# Nanobody design against a bacterial plasmid stabilization system protein

The target, a bacterial plasmid stabilization system protein (possibly a single domain of it): MYKIEVTKAFQEDIGRLDRKVARLVLDKAEWIAEHPEAARFPLRHMPEDLRGLHKYRAGDYRMFFWIAHERQHMVLYRVLHRSEAYRQLGL

The starting nanobody, numbered sequentially rather than by an antibody scheme: QVQLVESGGGLVQAGGSLRLSCAASGSIFDSISMGWYRQAPGKQRELVATINLIGIINYADSVKGRFTISRDNAKNTVYLQMNSLKPEDTAVYYCRHREASSDVKKAYWGQGTQVTVSS

Here is the predicted structure of the unmutated complex.
Amino acid sequence: MYKIEVTKAFQEDIGRLDRKVARLVLDKAEWIAEHPEAARFPLRHMPEDLRGLHKYRAGDYRMFFWIAHERQHMVLYRVLHRSEAYRQLGL
Amino acid sequence: QVQLVESGGGLVQAGGSLRLSCAASGSIFDSISMGWYRQAPGKQRELVATINLIGIINYADSVKGRFTISRDNAKNTVYLQMNSLKPEDTAVYYCRHREASSDVKKAYWGQGTQVTVSS
Repeated sequence: MYKIEVTKAFQEDIGRLDRKVARLVLDKAEWIAEHPEAARFPLRHMPEDLRGLHKYRAGDYRMFFWIAHERQHMVLYRVLHRSEAYRQLGL
Repeated sequence: QVQLVESGGGLVQAGGSLRLSCAASGSIFDSISMGWYRQAPGKQRELVATINLIGIINYADSVKGRFTISRDNAKNTVYLQMNSLKPEDTAVYYCRHREASSDVKKAYWGQGTQVTVSS
């Protein structure tokens, strides 16, 4: 299982979610950390700051994360409602 | 508030080398990107090099093969090794950190360090 690291942004995002949505997101993050090869295709055309970023859909929400295979880490960046994801990240 | 402190600038002959350092003071460990930008007199500030939190690097075409960016996460410090310097590299070099926060586009800049390359 890859080590899960969270950014300050993710901590702030998850703290705003309903408890059921937060649980769904964290359960999926753990599943991906156990199966990191399932995150095969990072988002295309991202700004340089966000190169390698992955997206996962959790209902009306989107979880954004990196997989650092070399150090066996999963880094959680954001979890946003789909409309906020477009506005904040262009996704 | 985070302060960024650049060091390592100066005057150097063409073909020479300099190493820039940028250390963050305060509690900003969680930068999603660190990087270097430069501004020559009368020009817009331009990207030189960036490194993100998982180690993905981007260089401006004009510095590829000559400059190397690196970061030390334990020290929250970013470095720029500049080799084979040319007079056109003369500029004020600025360090930038983008914080991993919920604020879109929250970034911190240093005060800049002068690099002068004489022919």

Every structure and effect on binding described here was computed by a predictive model, and none was measured.

## The CDR2 and CDR3 contacts

The first candidate carried S101E in the binder's CDR3, where the serine only grazed the target's A9, E12 and R78. It was predicted to bind worse than the starting sequence. The model gave no reliable placement for the complex, but a longer, negative side chain may have been unwelcome so close to the target's E12.

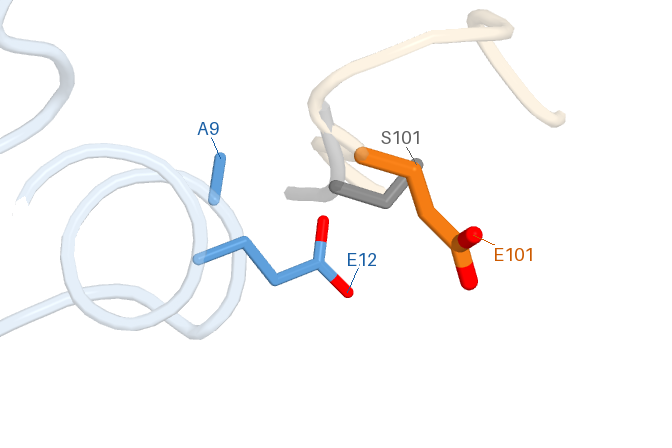
S101E near the target's A9 and E12, with the old side chain in gray, the new one in orange and target residues in blue. Throughout, dashed lines are the polar contacts of just the one model drawn; a bond that most other predictions lack is treated as absent in the text.

In CDR2, I54F replaced an isoleucine that rested against the target's W66 and A68. Predicted affinity decreased sharply, and the binding mode became uncertain. Both side chains are hydrophobic, so shape was the likelier problem: a broad, rigid ring may not have fitted where the isoleucine did.

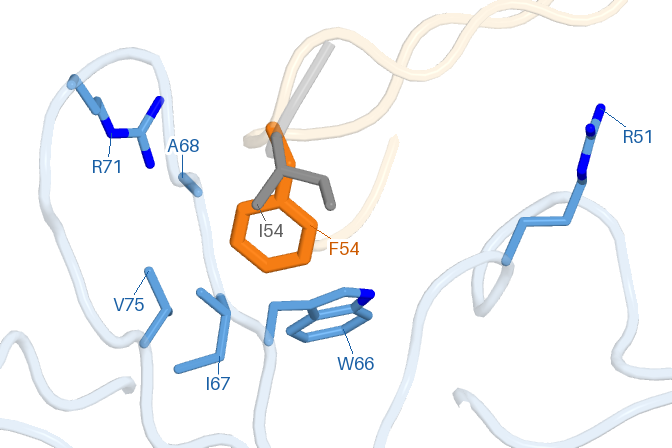
I54F laid onto the earlier design's pose, near the target's W66, A68 and V75.

The next replacement was K105R, at a CDR3 lysine with no steady target contact. This candidate was predicted to bind far better and became the parent sequence. The arginine lay against the target's D49 and L50 and formed a salt bridge with D49. Since the charge was unchanged, the gain probably came from arginine's reach and its flat guanidinium group, which pairs well with a carboxylate.

The rest of the interface shifted too. The binder's N52 and D103 gained contact with the target's D49 and Q88, respectively. Meanwhile, binder S33 lost its hydrogen bond to D49, L53 lost contact with V75, and I54 with A68.

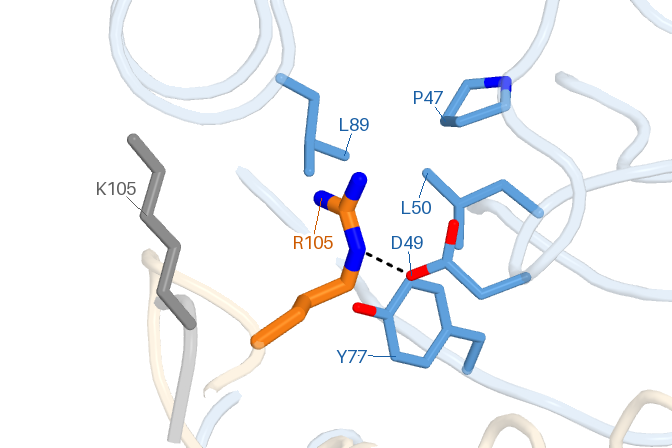
K105R beside the target's D49, L50 and Y77.

N58T altered a CDR2 asparagine that only brushed the target's R51. Predicted affinity was essentially unchanged, and the parent sequence was kept. The threonine hydrogen-bonded to R51, and the binder's L53 and I54 regained their contacts with V75 and A68, while D103 lost Q88. These changes may have offset one another; a new hydrogen bond can also be worth little when it merely replaces one to water.

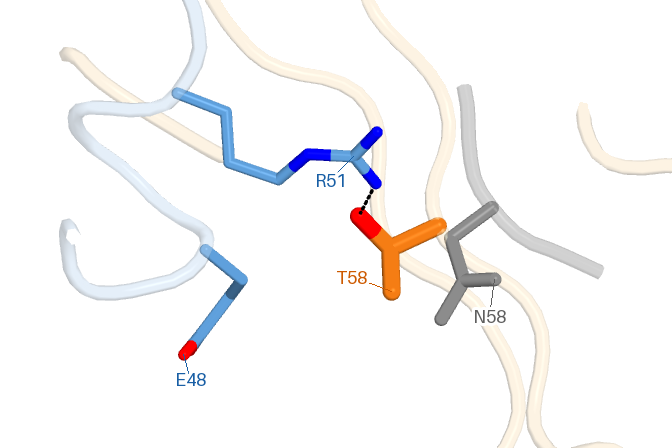
N58T with the target's E48 and R51.

Nearby, the binder's I56 leaned on the target's R51, and the following candidate carried I56D. The replacement was predicted to be severely damaging, and no dependable complex emerged. Aspartate might seem a natural partner for arginine, but the isoleucine probably used the hydrocarbon part of that side chain. A short carboxylate would lose this packing and bring negative charge toward the target's acidic E48 and D49.

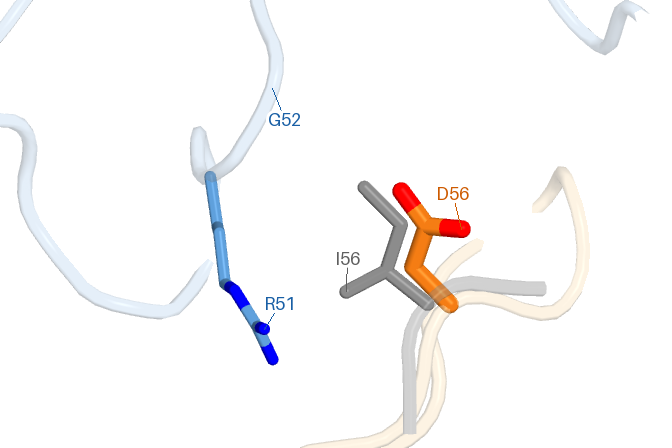
I56D next to the target's R51 and G52.

## The loop around target D49 and the neighboring strands

Two CDR1 residues changed together in I32V/S33Y. The binder's I32 had touched the target's D49, W66 and Y77, while S33 hydrogen-bonded to E48 and sat against D49. The pair was predicted to bind much worse, with no trustworthy pose to inspect. Lost packing at 32 and crowding at 33 were both plausible, and this candidate could not separate them.

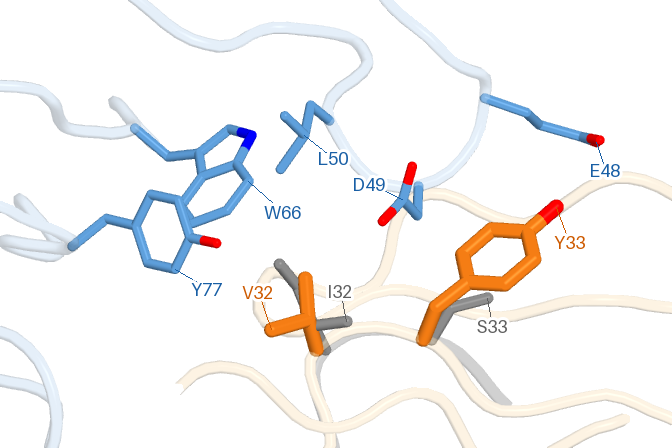
I32V/S33Y among the target's E48, D49, W66 and Y77.

S33K changed only the serine, with its contacts to the target's E48 and D49. A large decrease in predicted affinity followed, and the model could not settle on a binding mode. Lysine had the complementary charge for these acids, so the likely obstacle was size: the serine seemed to occupy a space too tight for a long side chain.

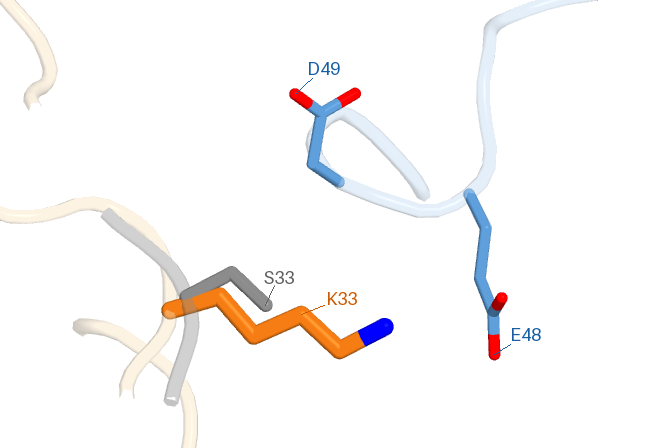
S33K beside the target's E48 and D49.

I32V was then tested alone, trimming one carbon from the side chain that touched the target's D49, W66 and Y77. It was predicted to bind worse. The valine kept D49 and W66 but no longer reached Y77, a loss that a new hydrogen bond from the backbone of binder S102 to target R78 apparently did not repay. The decrease was smaller than for I32V/S33Y, suggesting that the tyrosine had added a penalty of its own.

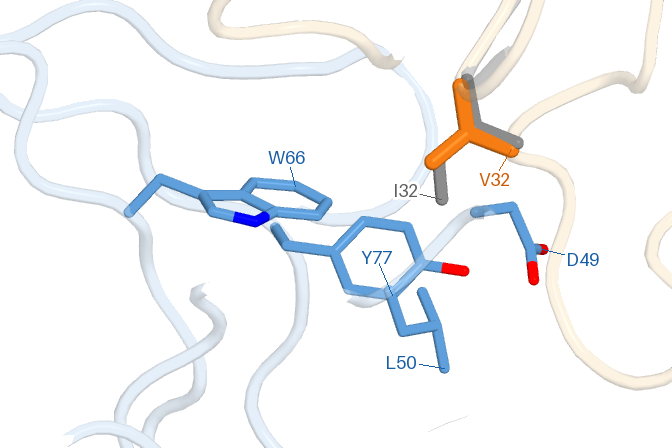
I32V with the target's D49, W66 and Y77.

In CDR2, N52K replaced an asparagine that lay against the target's D49 and hydrogen-bonded to the backbone of R51. The model predicted far worse binding and left the placement in doubt. A hydrogen bond to backbone demands a particular distance and angle, which the longer lysine probably could not reproduce. As at position 33, a nearby acid was not enough to make lysine suitable.

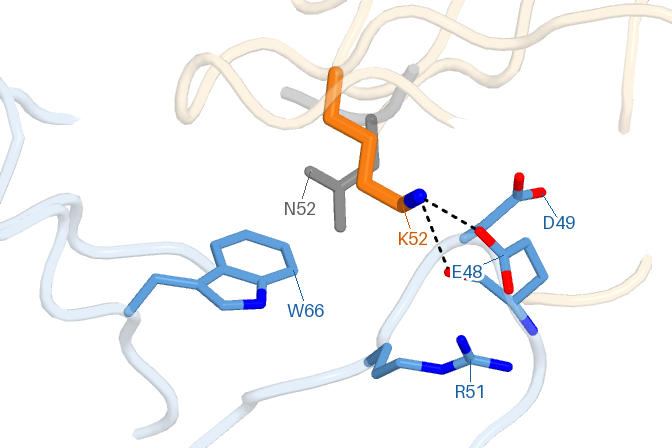
N52K near the target's E48, D49 and R51.

R98Q removed the charge from a CDR3 arginine that contacted the target's D49. Predicted affinity decreased. The glutamine still touched D49, but the binder's N52 and R105 both lost their packing against it, while I54 regained the target's A68. A positive charge at 98 may therefore have helped to hold the acidic loop against the surrounding binder residues.

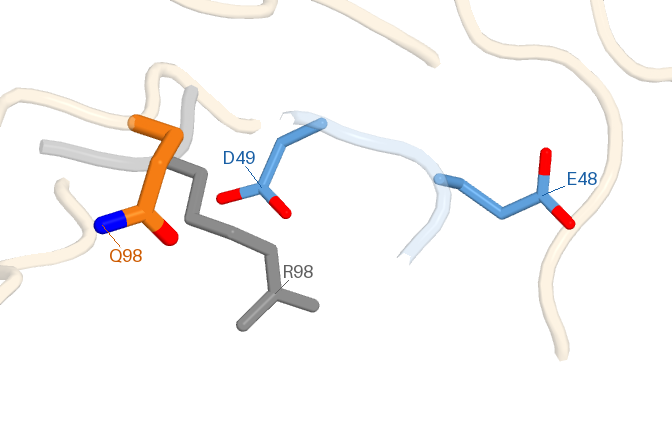
R98Q facing the target's E48 and D49.

The binder's L53, in CDR2, made only glancing contacts with the target's T7, W66, R71 and V75 before the replacement L53S. This candidate was predicted to bind far worse, and its pose was unreliable. Such light contacts did not readily explain so large an effect. The leucine may have shielded the hydrophobic surface around W66 or supported the shape of CDR2.

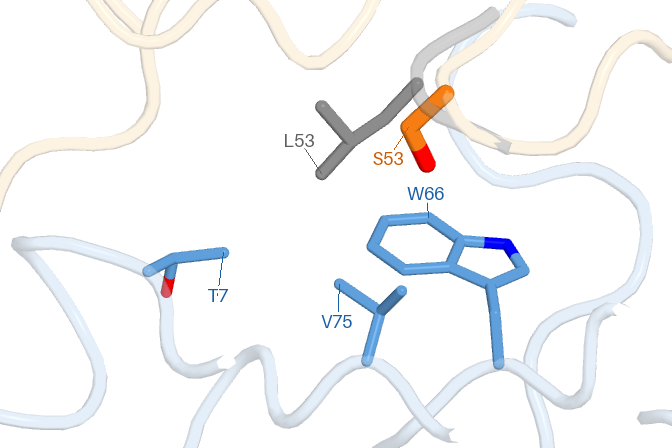
L53S near the target's T7, W66 and V75.

## The helix at target Q88 and the central contacts

D103W put a large aromatic residue in place of a CDR3 aspartate that rested on the target's Q88. It was predicted to be damaging. The tryptophan kept Q88 and also reached E84, so the added contact brought no predicted benefit. This polar surface, with the target's R87 nearby, may have suited a small acid better than a hydrophobic ring.

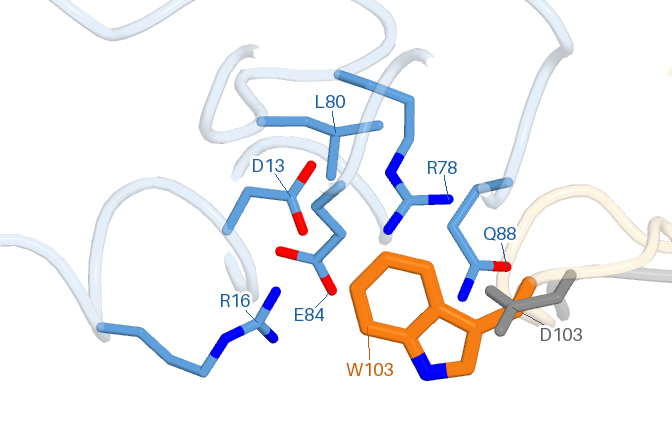
D103W with the target's R78, E84 and Q88.

Back in CDR1, I32R/S33R replaced both the isoleucine touching the target's D49, W66 and Y77 and the serine touching E48 and D49. Predicted affinity fell steeply, and no credible arrangement of the chains was found. Neither arginine could be blamed individually, although the result agreed with the idea that 32 needed hydrophobic packing and 33 had little room.

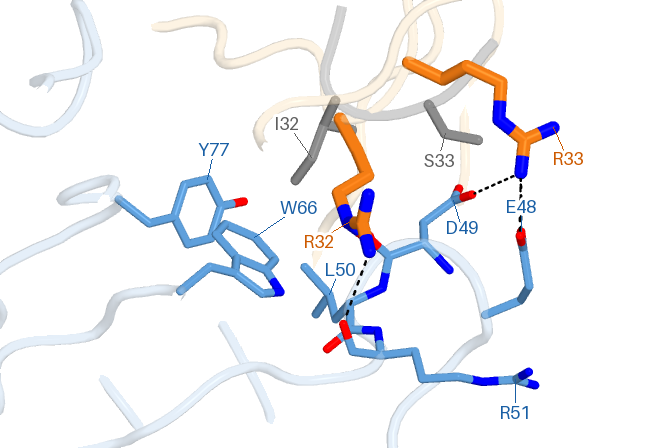
I32R/S33R among the target's E48, D49, W66 and Y77.

R105G removed the binder side chain that lay against the target's D49 and L50 and formed a salt bridge with D49. Much worse binding was predicted. Glycine made no steady contact, and the shifts that had accompanied K105R were reversed: binder N52 and D103 lost their packing, while S33, L53 and I54 recovered their earlier contacts. With neither lysine nor glycine engaging the target, arginine itself appeared to anchor this arrangement.

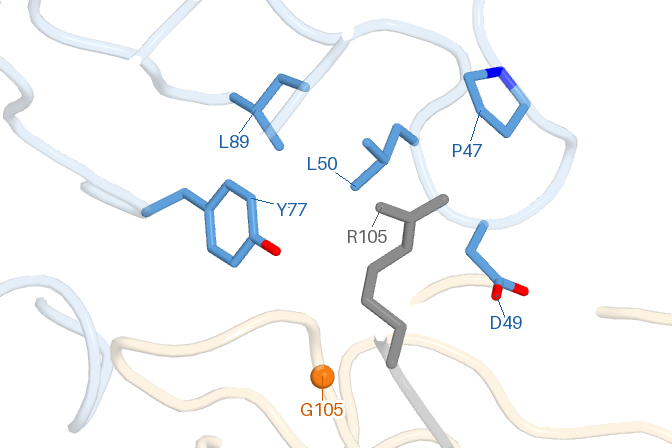
R105G beside the target's D49, L50 and Y77.

Another candidate, D103Y, revisited the binder aspartate next to the target's Q88. It was predicted to bind worse than the parent sequence. The tyrosine preserved the Q88 contact, so the contacts alone did not account for the decrease. Both aromatic replacements added bulk and removed a negative charge, and either change could have mattered.

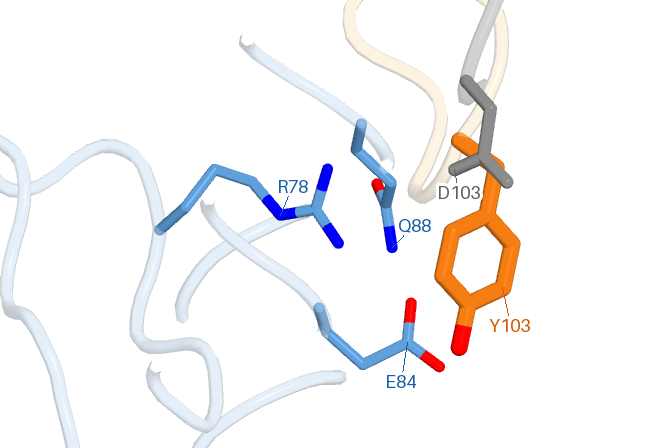
D103Y near the target's R78, E84 and Q88.

I32L/I54V combined two conservative replacements. The binder's I32 had touched the target's D49, W66 and Y77, and I54 had touched W66 and V75. Together they decreased predicted affinity. Both new residues retained those partners, and the leucine added the target's L50. Binder L53 gained contact with V75 and S102 hydrogen-bonded to E12, while D103 lost Q88. These contacts offered no clear explanation, though altered branching or size could have made the fit less snug.

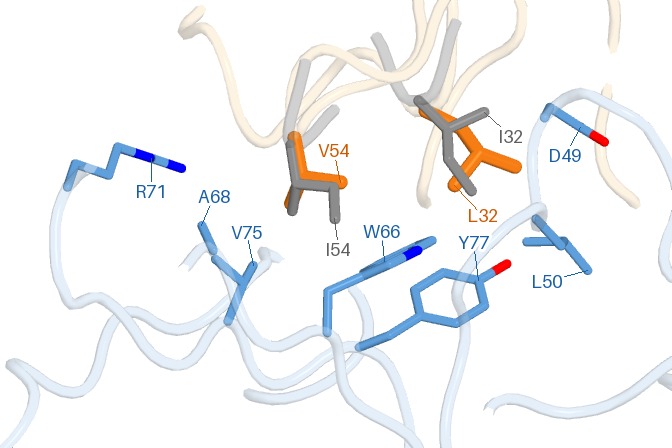
I32L/I54V with the target's L50, W66, V75 and Y77.

## The patches around target K8, D49 and W66

I28T/R98K changed a CDR1 isoleucine that scarcely met the target's K8, along with the CDR3 arginine against D49. The combination was predicted to be advantageous and became the new parent sequence. The backbone of T28 hydrogen-bonded to K8, while K98 stayed against D49 and formed a salt bridge with it. Unlike glutamine, lysine preserved the positive charge at 98. Either replacement, or both, could have produced the gain, since neither was tested alone.

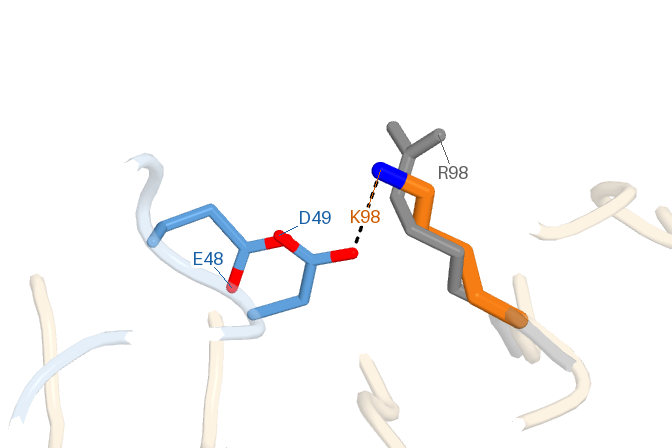
R98K beside the target's E48 and D49.

Next door to T28, F29D replaced a CDR1 phenylalanine that had only a marginal contact with the target's K8. Predicted affinity increased, and this candidate took over as the parent sequence. The aspartate itself hardly touched K8, but the binder's T28 gained a hydrogen bond to it. The benefit may have been indirect, through a small adjustment of CDR1 or a longer-range attraction to the lysine.

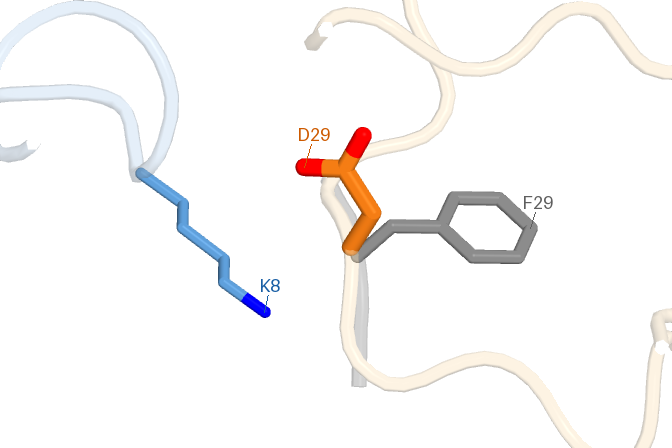
F29D near the target's K8.

I54V, on its own, shortened the CDR2 side chain resting on the target's W66 and V75. It was predicted to be tolerated, with no real change in affinity, and the parent sequence stayed as it was. Valine kept both contacts, suggesting that a compact, branched side chain was sufficient here. This also pointed to I32L as the likelier cause of the decrease with I32L/I54V, although the parent sequence had changed in between.

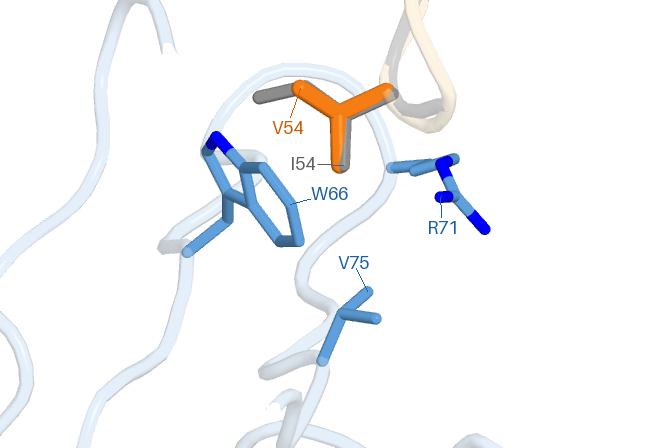
I54V with the target's W66, R71 and V75.

## What the target wants from a binder

The best design overall carried I28T/F29D/R98K/K105R. It was predicted to bind far better than the starting nanobody, and its interface was modelled with confidence.

Its sequence was: QVQLVESGGGLVQAGGSLRLSCAASGSTDDSISMGWYRQAPGKQRELVATINLIGIINYADSVKGRFTISRDNAKNTVYLQMNSLKPEDTAVYYCRHKEASSDVRKAYWGQGTQVTVSS

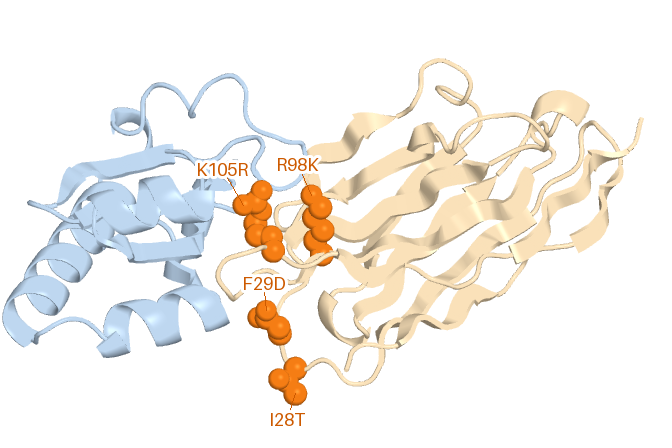
The whole final complex, with the target in pale blue, the binder in pale orange and the side chains that differ from the start as orange spheres.

The predictions favored positive charge from CDR3 around the target's acidic loop. In the final model, binder R105 formed a salt bridge with D49, K98 with both E48 and D49, and R96 with E48. Position 105 needed arginine among the residues tried, and 98 did best with a positive side chain. Against the same loop, the small polar S33 and N52 were favored, and lysine at either position was predicted to be very damaging.

Around the target's W66, V75 and Y77, the predictions favored aliphatic side chains of the appropriate size: isoleucine at binder position 32, leucine at 53, and isoleucine or valine at 54. Isoleucine was also preferred to aspartate at 56, against the target's R51.

At the edges, the favored residues were polar. The binder's T28 and D29 lay near the target's K8, S101 rested on A9, and D103 touched Q88 and formed a salt bridge with R87. Position 58 accepted either asparagine or threonine.

The predictions argued against large side chains at 33 and 52, aromatic rings at 54 and 103, acids at 56 and 101, and shrinking 32, 53 or 105. Complementary charge appeared to help only where the side chain also fitted.